# A minibinder for the molecular chaperone Tir, one side chain at a time

Our target is a bacterial protein, the molecular chaperone Tir. The site we are looking at spans a set of beta strands, the loops around them and some neighboring helices, and it mixes hydrophobic side chains with charged ones. Against it sits a helical minibinder of 63 residues.

Here is the target: MKDHFQIVKDYLLELGYDITAEDAEEQLFIINDEEEGIRNLVVDCEDPILIVEQYILELKHVDEKTLTRLLQKNREIVHGAFSLDETGKKLLFRDTLQLENLDLNELEGSINSLKLLMAEYSEYLLEFAKADANSAKEEFQVSN

And here is the starting binder: MSAIERLYELVKEEQGDTFSTPEGSLRFYLEAMRPLRAFTAYLPEDLGLDSEEIYQVLLALGI

The two are predicted to dock like this:
């Protein structure tokens, strides 16, 4: 019988992540690489799946345009997706992997997707965290 | 200061630092994952299913 918790821990350490919390009872880790946008990322062994999830921010404006833009951006994300919590106001990154036969490349790919997302979209996400009073910017871009 | 740093400073200042600690992030995560944890708690352990078999059940249910 495989110890998925230990296997995932070994992978996280091999990748060089700071494991800032570990809970064997809940079968999860919290990792950080804050300069790369990884802040308290949860890596959770929920056999048969591994969940990789990070809270990003609360949306200041939850309207049709904001949600549409988030869905459009999800098409550009290689692994995982933007998600909302049950309230519909909290923005998450979430990916799920199969624990059976999980390898280092699959875990690295999921976490790297978040790093690339944060590097590419941080200015965009900053606008979502602030009031976006210039909703007309989408209208201006369309009218080009 | 990088755009990532500016983003997380804004989040901390306007939305609090609960999610900048491991405990706060974990608490939020467990609340967001409540439906999945409830589902996995109902899978019968006495069926003797292995990890692959459980995965196939999840696929069949569309989870």

Every structure and binding outcome we discuss is a computer prediction, not a measurement. Each candidate adds one mutation to the parent sequence, meaning the best design so far, and is judged against that parent.

## 1. F28W

The predicted binding call for F28W is a loss. In the parent sequence, F28 on the binder's second helix rests against target Y55, D85, K90 and L92. With tryptophan there, the binder has no reliable placement on the target. The larger ring may not fit the space, though we have no trustworthy contacts to confirm that. We keep F28.

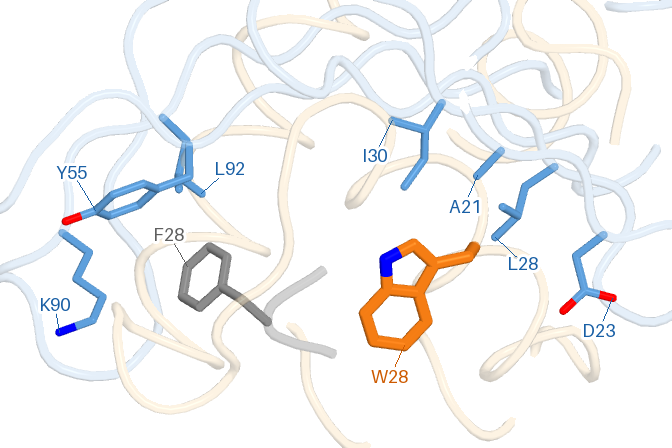
F28W is laid onto the parent pose, with the old side chain in gray, the new one in orange and target residues, including Y55, K90 and L92, in blue. Throughout, dashed lines are the polar contacts of just the one model drawn; only those that persist from model to model count as bonds in the text.

## 2. Y55H

Next comes Y55H, in the binder's third helix, and the predicted outcome for binding is a decline. The tyrosine lies against target P48, I49 and Q98, whereas the histidine candidate cannot be positioned with confidence. A smaller, more polar ring is plausibly a poorer cover for proline and isoleucine, so the tyrosine stays.

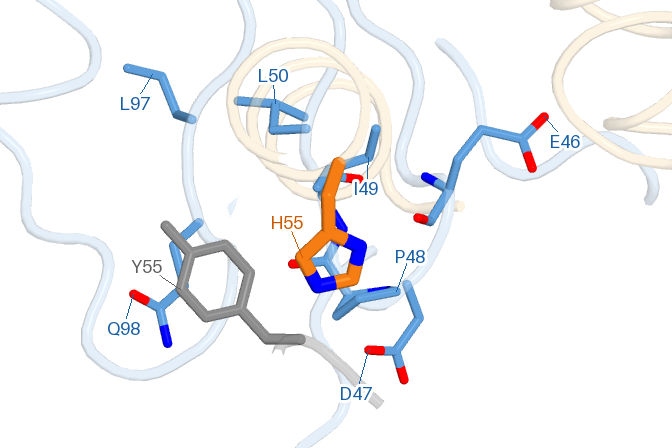
Y55H is overlaid on the parent pose near target P48, I49 and Q98.

## 3. Y29L

Of the parent sequence and the Y29L candidate, the better predicted binder is the parent. Y29 reaches from the second helix to the target's strands, touching V42, D44, I51 and E53 and forming a hydrogen bond with D44. Leucine leaves the binding mode uncertain. It offers neither a flat ring nor a hydrogen-bonding group, and this partly acidic patch may need either or both.

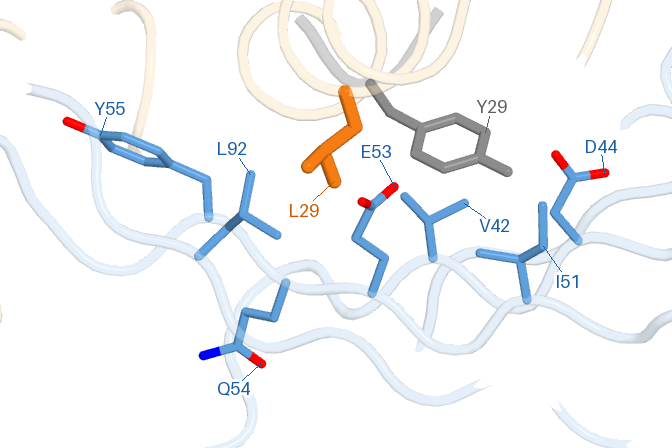
Y29L is shown with target V42, D44, I51 and E53.

## 4. L10E

For L10E, the computed verdict on binding is a loss. L10, on the first helix, meets target L126, A129 and K130. You might expect glutamate to pair with that lysine, but no dependable complex emerges. One possible cost is putting a charge beside the target's leucine and alanine. We keep L10.

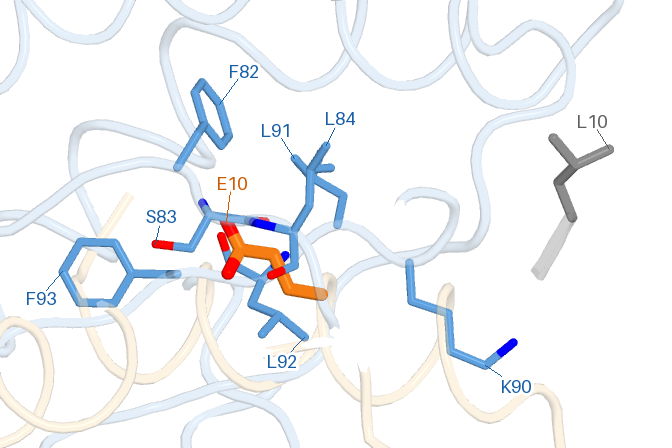
L10E is laid onto the parent pose, with target F82, L84, K90 and L92 among the residues drawn.

## 5. Q15S

Now the binder takes Q15S, and predicted binding declines. Q15, also on the first helix, leans on target E58 and hydrogen-bonds to its backbone. Serine can form hydrogen bonds too, but it may be too short to span this gap. That remains an inference, since the candidate's position on the target is unresolved. The parent sequence stands.

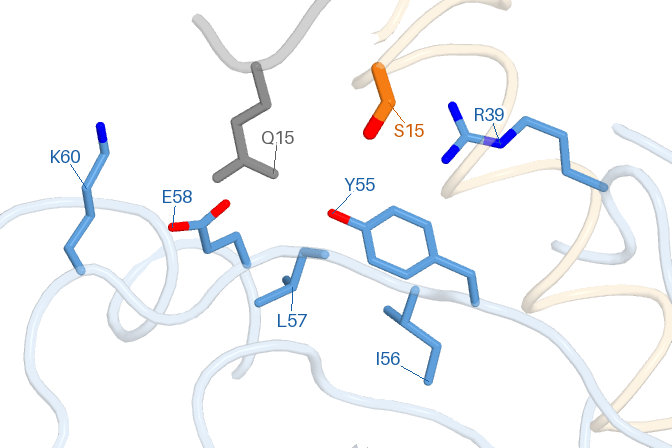
Q15S is superimposed on the parent pose beside target L57, E58 and K60.

## 6. L10Y

Between the parent sequence and L10Y, the prediction favors the parent. Leucine's contacts with target L126, A129 and K130 give way to a complex too uncertain to interpret. Tyrosine is uncharged, so charge alone cannot explain both this result and that of glutamate. The bulk of the ring may be a separate problem.

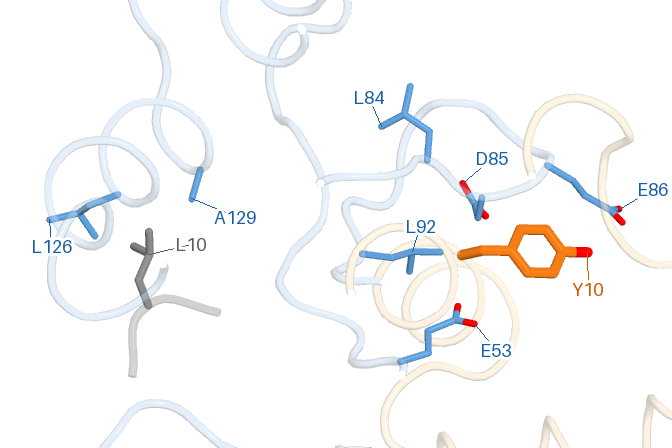
L10Y is laid onto the parent pose, with target L84, D85, L126 and A129 in view.

## 7. A3L

The predicted binding call for A3L is a loss. A3, near the start of the first helix, sits against target E123, and with leucine the binder finds no convincing arrangement. Perhaps the helices approach too closely here for a large hydrophobic side chain. Alanine stays.

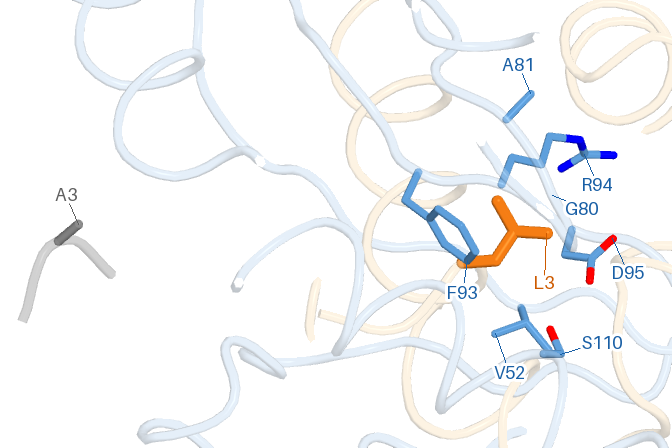
A3L is overlaid on the parent pose, with target residues including V52, F93, R94 and D95.

## 8. Y29W

We return to the second helix with Y29W, and the modelled outcome is a decline. Tyrosine's fit over target V42, D44, I51 and E53 is replaced by no clear binding mode. Tryptophan is aromatic and can donate a hydrogen bond, so those properties alone seem insufficient. Ring size and the position of the donor probably matter too. We keep Y29.

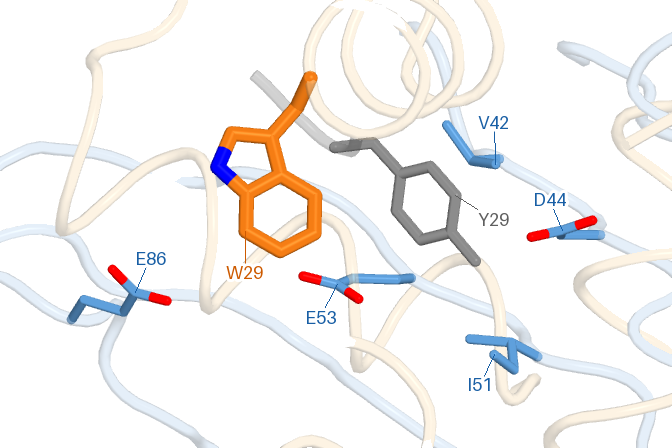
Y29W appears with target V42, D44, I51, E53 and E86.

## 9. L26R

Of the parent sequence and L26R, the better predicted binder is the candidate, by a wide margin. L26, on the second helix, touches target L28, while arginine in its place forms a salt bridge with target D23. Binder L30 now rests on target L28, and binder R37 gains a hydrogen bond to the backbone of target E26, although binder S25 loses touch with target N40.

The likely benefit is that a long, positive side chain reaches an acid while the hydrophobic spot beside it stays covered. L26R becomes the parent sequence.

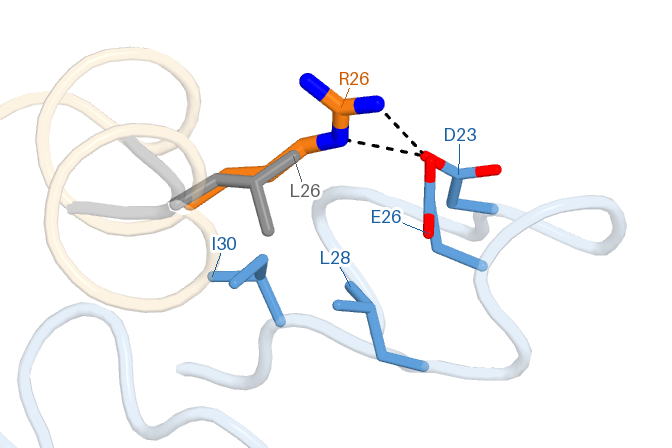
L26R is shown with target D23, E26, L28 and I30.

## 10. I63R

For I63R, the computed call on binding is a loss. I63, the binder's last residue, only grazes target I49, R94 and T96, and arginine makes no lasting contact.

The first helix also rearranges its contacts. Binder A3, R6 and V11 pick up target S122, L126 and Y55, respectively, while binder Y8 loses target Q54 and M118, and binder L10 loses target L126. These mixed shifts do not clearly explain the result. We keep I63.

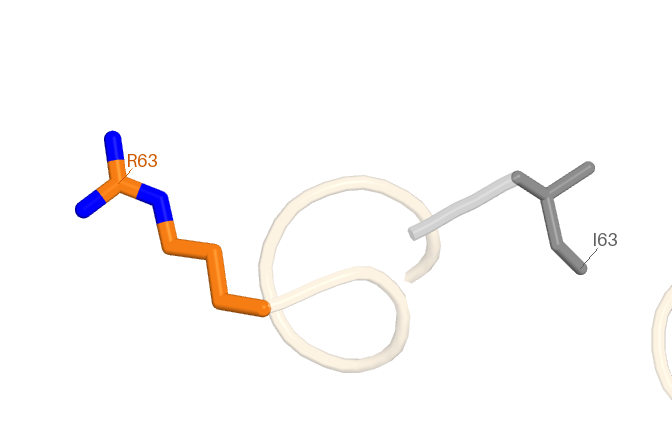
I63R is shown with the old binder laid onto the new pose and no target residue near enough to draw.

## 11. Y29H

The next mutation is Y29H, and predicted binding is essentially unchanged. Histidine retains tyrosine's contacts with target V42, D44, I51 and E53, including the hydrogen bond to D44, and adds a hydrogen bond to E53. It gives up target L28, which binder R26 now touches.

Set beside leucine and tryptophan, this suggests a preference for a modest ring that can hydrogen-bond, though those two were tried on an earlier parent. We carry Y29 forward.

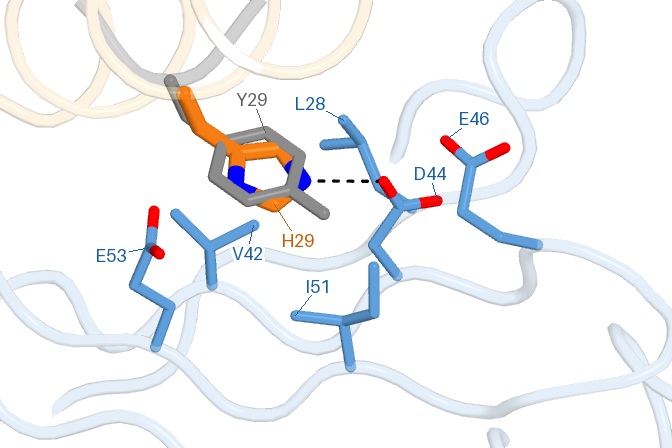
Y29H is drawn among target L28, V42, D44, I51 and E53.

## 12. L10Q

Of the parent sequence and L10Q, neither is predicted to bind better. Glutamine holds on to target A129 and K130 but lets go of L126. Among the shifts elsewhere, binder E14 gains a salt bridge with target K60, while binder Q15 loses its contacts with target E58 and K60, so gains and losses may cancel.

Glutamine lacks both glutamate's charge and tyrosine's bulk, which could be why it is tolerated. The parent now carries R26, however, and may simply be more forgiving. L10 stays.

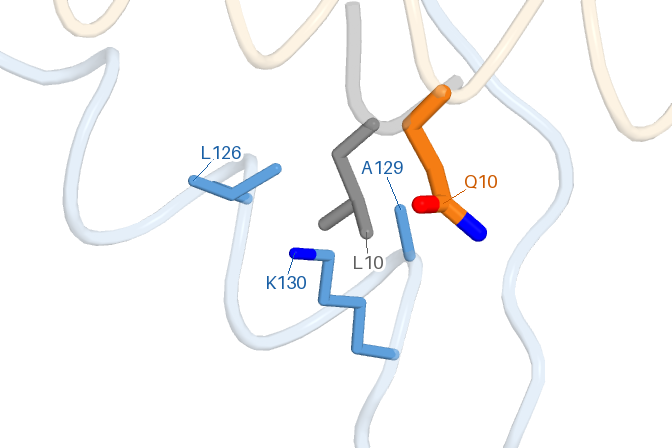
L10Q is shown beside target L126, A129 and K130.

## 13. L7I

The predicted binding call for L7I is a gain. On the first helix, leucine touches target L125 and L126, whereas isoleucine touches L57, S122 and L126. Binder A3 and R6 add contacts with target S122 and L126, respectively. Binder Y8 trades its hydrogen bonds to target Q54 and the G37 backbone for one to the E34 backbone.

Leucine and isoleucine are isomers, so we are probably seeing an effect of shape: branching closer to the backbone may seat this helix better. The parent sequence is now L7I/L26R.

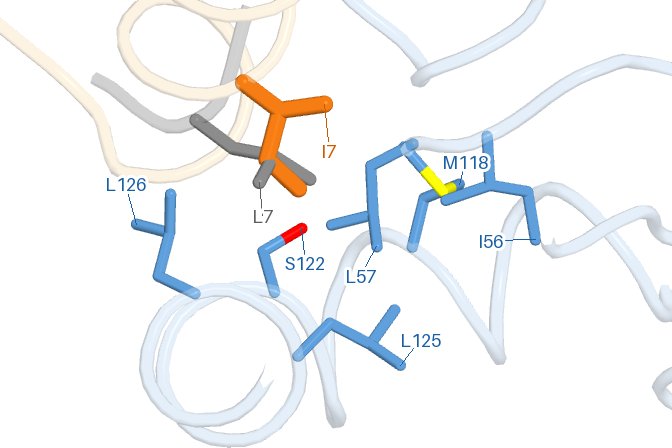
L7I appears with target L57, S122, L125 and L126.

## 14. Y8F

One residue along comes Y8F, and the computed outcome is no real change. Tyrosine lies against target E34 and R39 and hydrogen-bonds to the E34 backbone. Phenylalanine loses that bond but still touches both residues and adds target G37 and M118, while binder I7 picks up target L125. The extra packing may make up for the missing hydroxyl. We keep Y8.

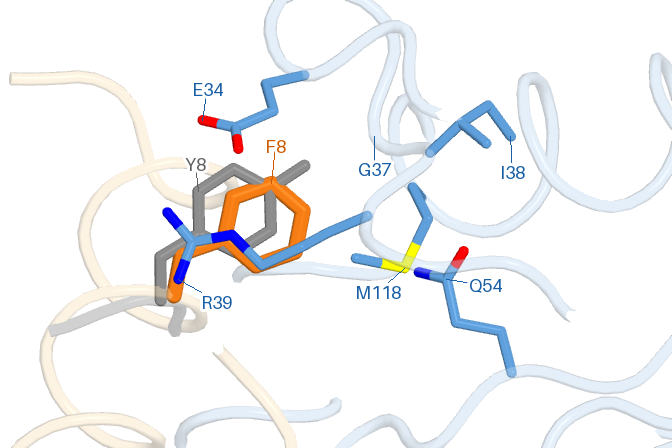
Y8F is shown with target E34, G37, R39 and M118.

## 15. P44R

Between the parent sequence and P44R, the candidate is predicted to bind far better. Proline, late in the second helix, has no persistent contact with the target. Arginine reaches target D47, in a loop, making a salt bridge to its side chain and a hydrogen bond to its backbone. Binder S51 also gains a hydrogen bond to that aspartate, and binder M33 moves from target E46 and I51 to R94.

Again, an arginine seems to extend the interface to an unused acid. Removing proline may also relax the local backbone, and this candidate cannot separate the two effects. The parent sequence becomes L7I/L26R/P44R.

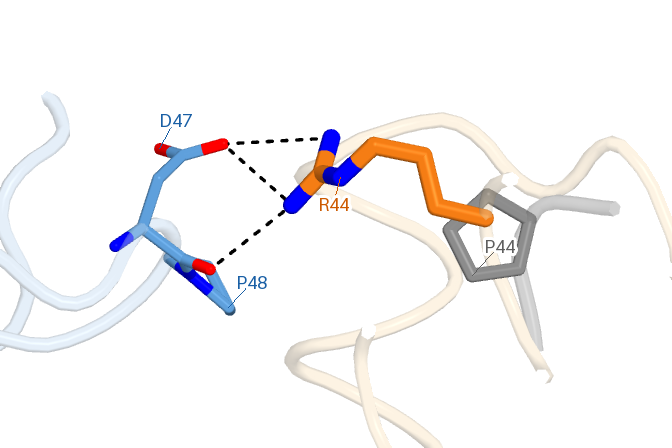
P44R is drawn next to target D47 and P48.

## 16. I7L

For I7L, which restores the starting residue, the predicted call is a loss. Leucine keeps target L126 but exchanges S122 for L125. Binder Y8 loses its packing and hydrogen bond with target E34, and binder V11 comes away from target L57. Isoleucine thus leads in two backgrounds, supporting the idea that its shape helps position its neighbors. I7 stays.

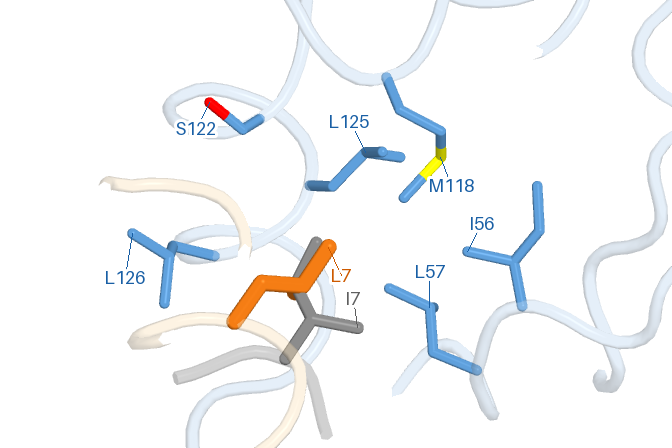
I7L is shown among target L57, S122, L125 and L126.

## 17. R37H

The binder now takes R37H, on the second helix, and predicted binding stays about the same. Arginine forms salt bridges with target E26, D44 and E46, rests against E46 and hydrogen-bonds to the E26 backbone. Histidine offers just a hydrogen bond to target E46.

The contacts do not explain the tie, although salt bridges can contribute little once the cost of shedding water is paid. We keep R37.

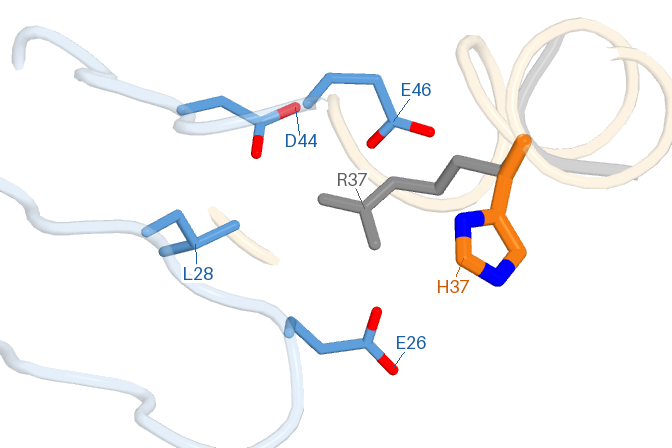
R37H appears with target E26, L28, D44 and E46.

## The best design and what this target wants

The best design in the series is L7I/L26R/P44R. Its interface is modelled with confidence, and it is predicted to bind far better than the starting binder.

Here is its sequence: MSAIERIYELVKEEQGDTFSTPEGSRRFYLEAMRPLRAFTAYLREDLGLDSEEIYQVLLALGI

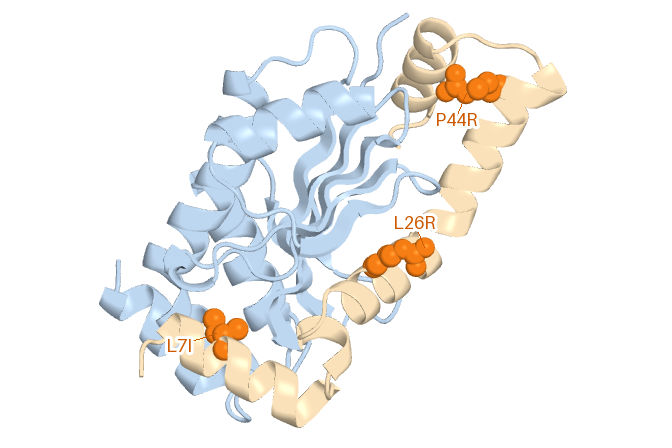
The whole final complex shows the target in pale blue and the binder in pale orange, with the side chains from L7I/L26R/P44R as orange spheres.

The predictions most strongly favor arginine at binder positions 26 and 44, within reach of target D23 and D47. Placement seems to matter more than charge itself, since arginine is unfavorable at position 63, where it finds no partner, and does about as well as histidine at 37.

They also favor well-sized aromatic rings on the binder: phenylalanine at 28 against target K90, tyrosine or histidine at 29 for the hydrogen bond to target D44, and tyrosine at 55 over target P48 and I49. On the first helix, they prefer isoleucine to leucine at 7, against target S122 and L126, along with a small alanine at 3 and a long, polar glutamine at 15. Position 8 accepts tyrosine or phenylalanine, and position 10 accepts leucine or glutamine.

Finally, at least in the starting background, the predictions argue against extra bulk at binder positions 3 and 28, glutamate or tyrosine at 10, serine at 15, leucine or tryptophan at 29, and histidine at 55. What they favor overall is a closely fitted hydrophobic and aromatic surface, with arginines placed where the target's acids can meet them.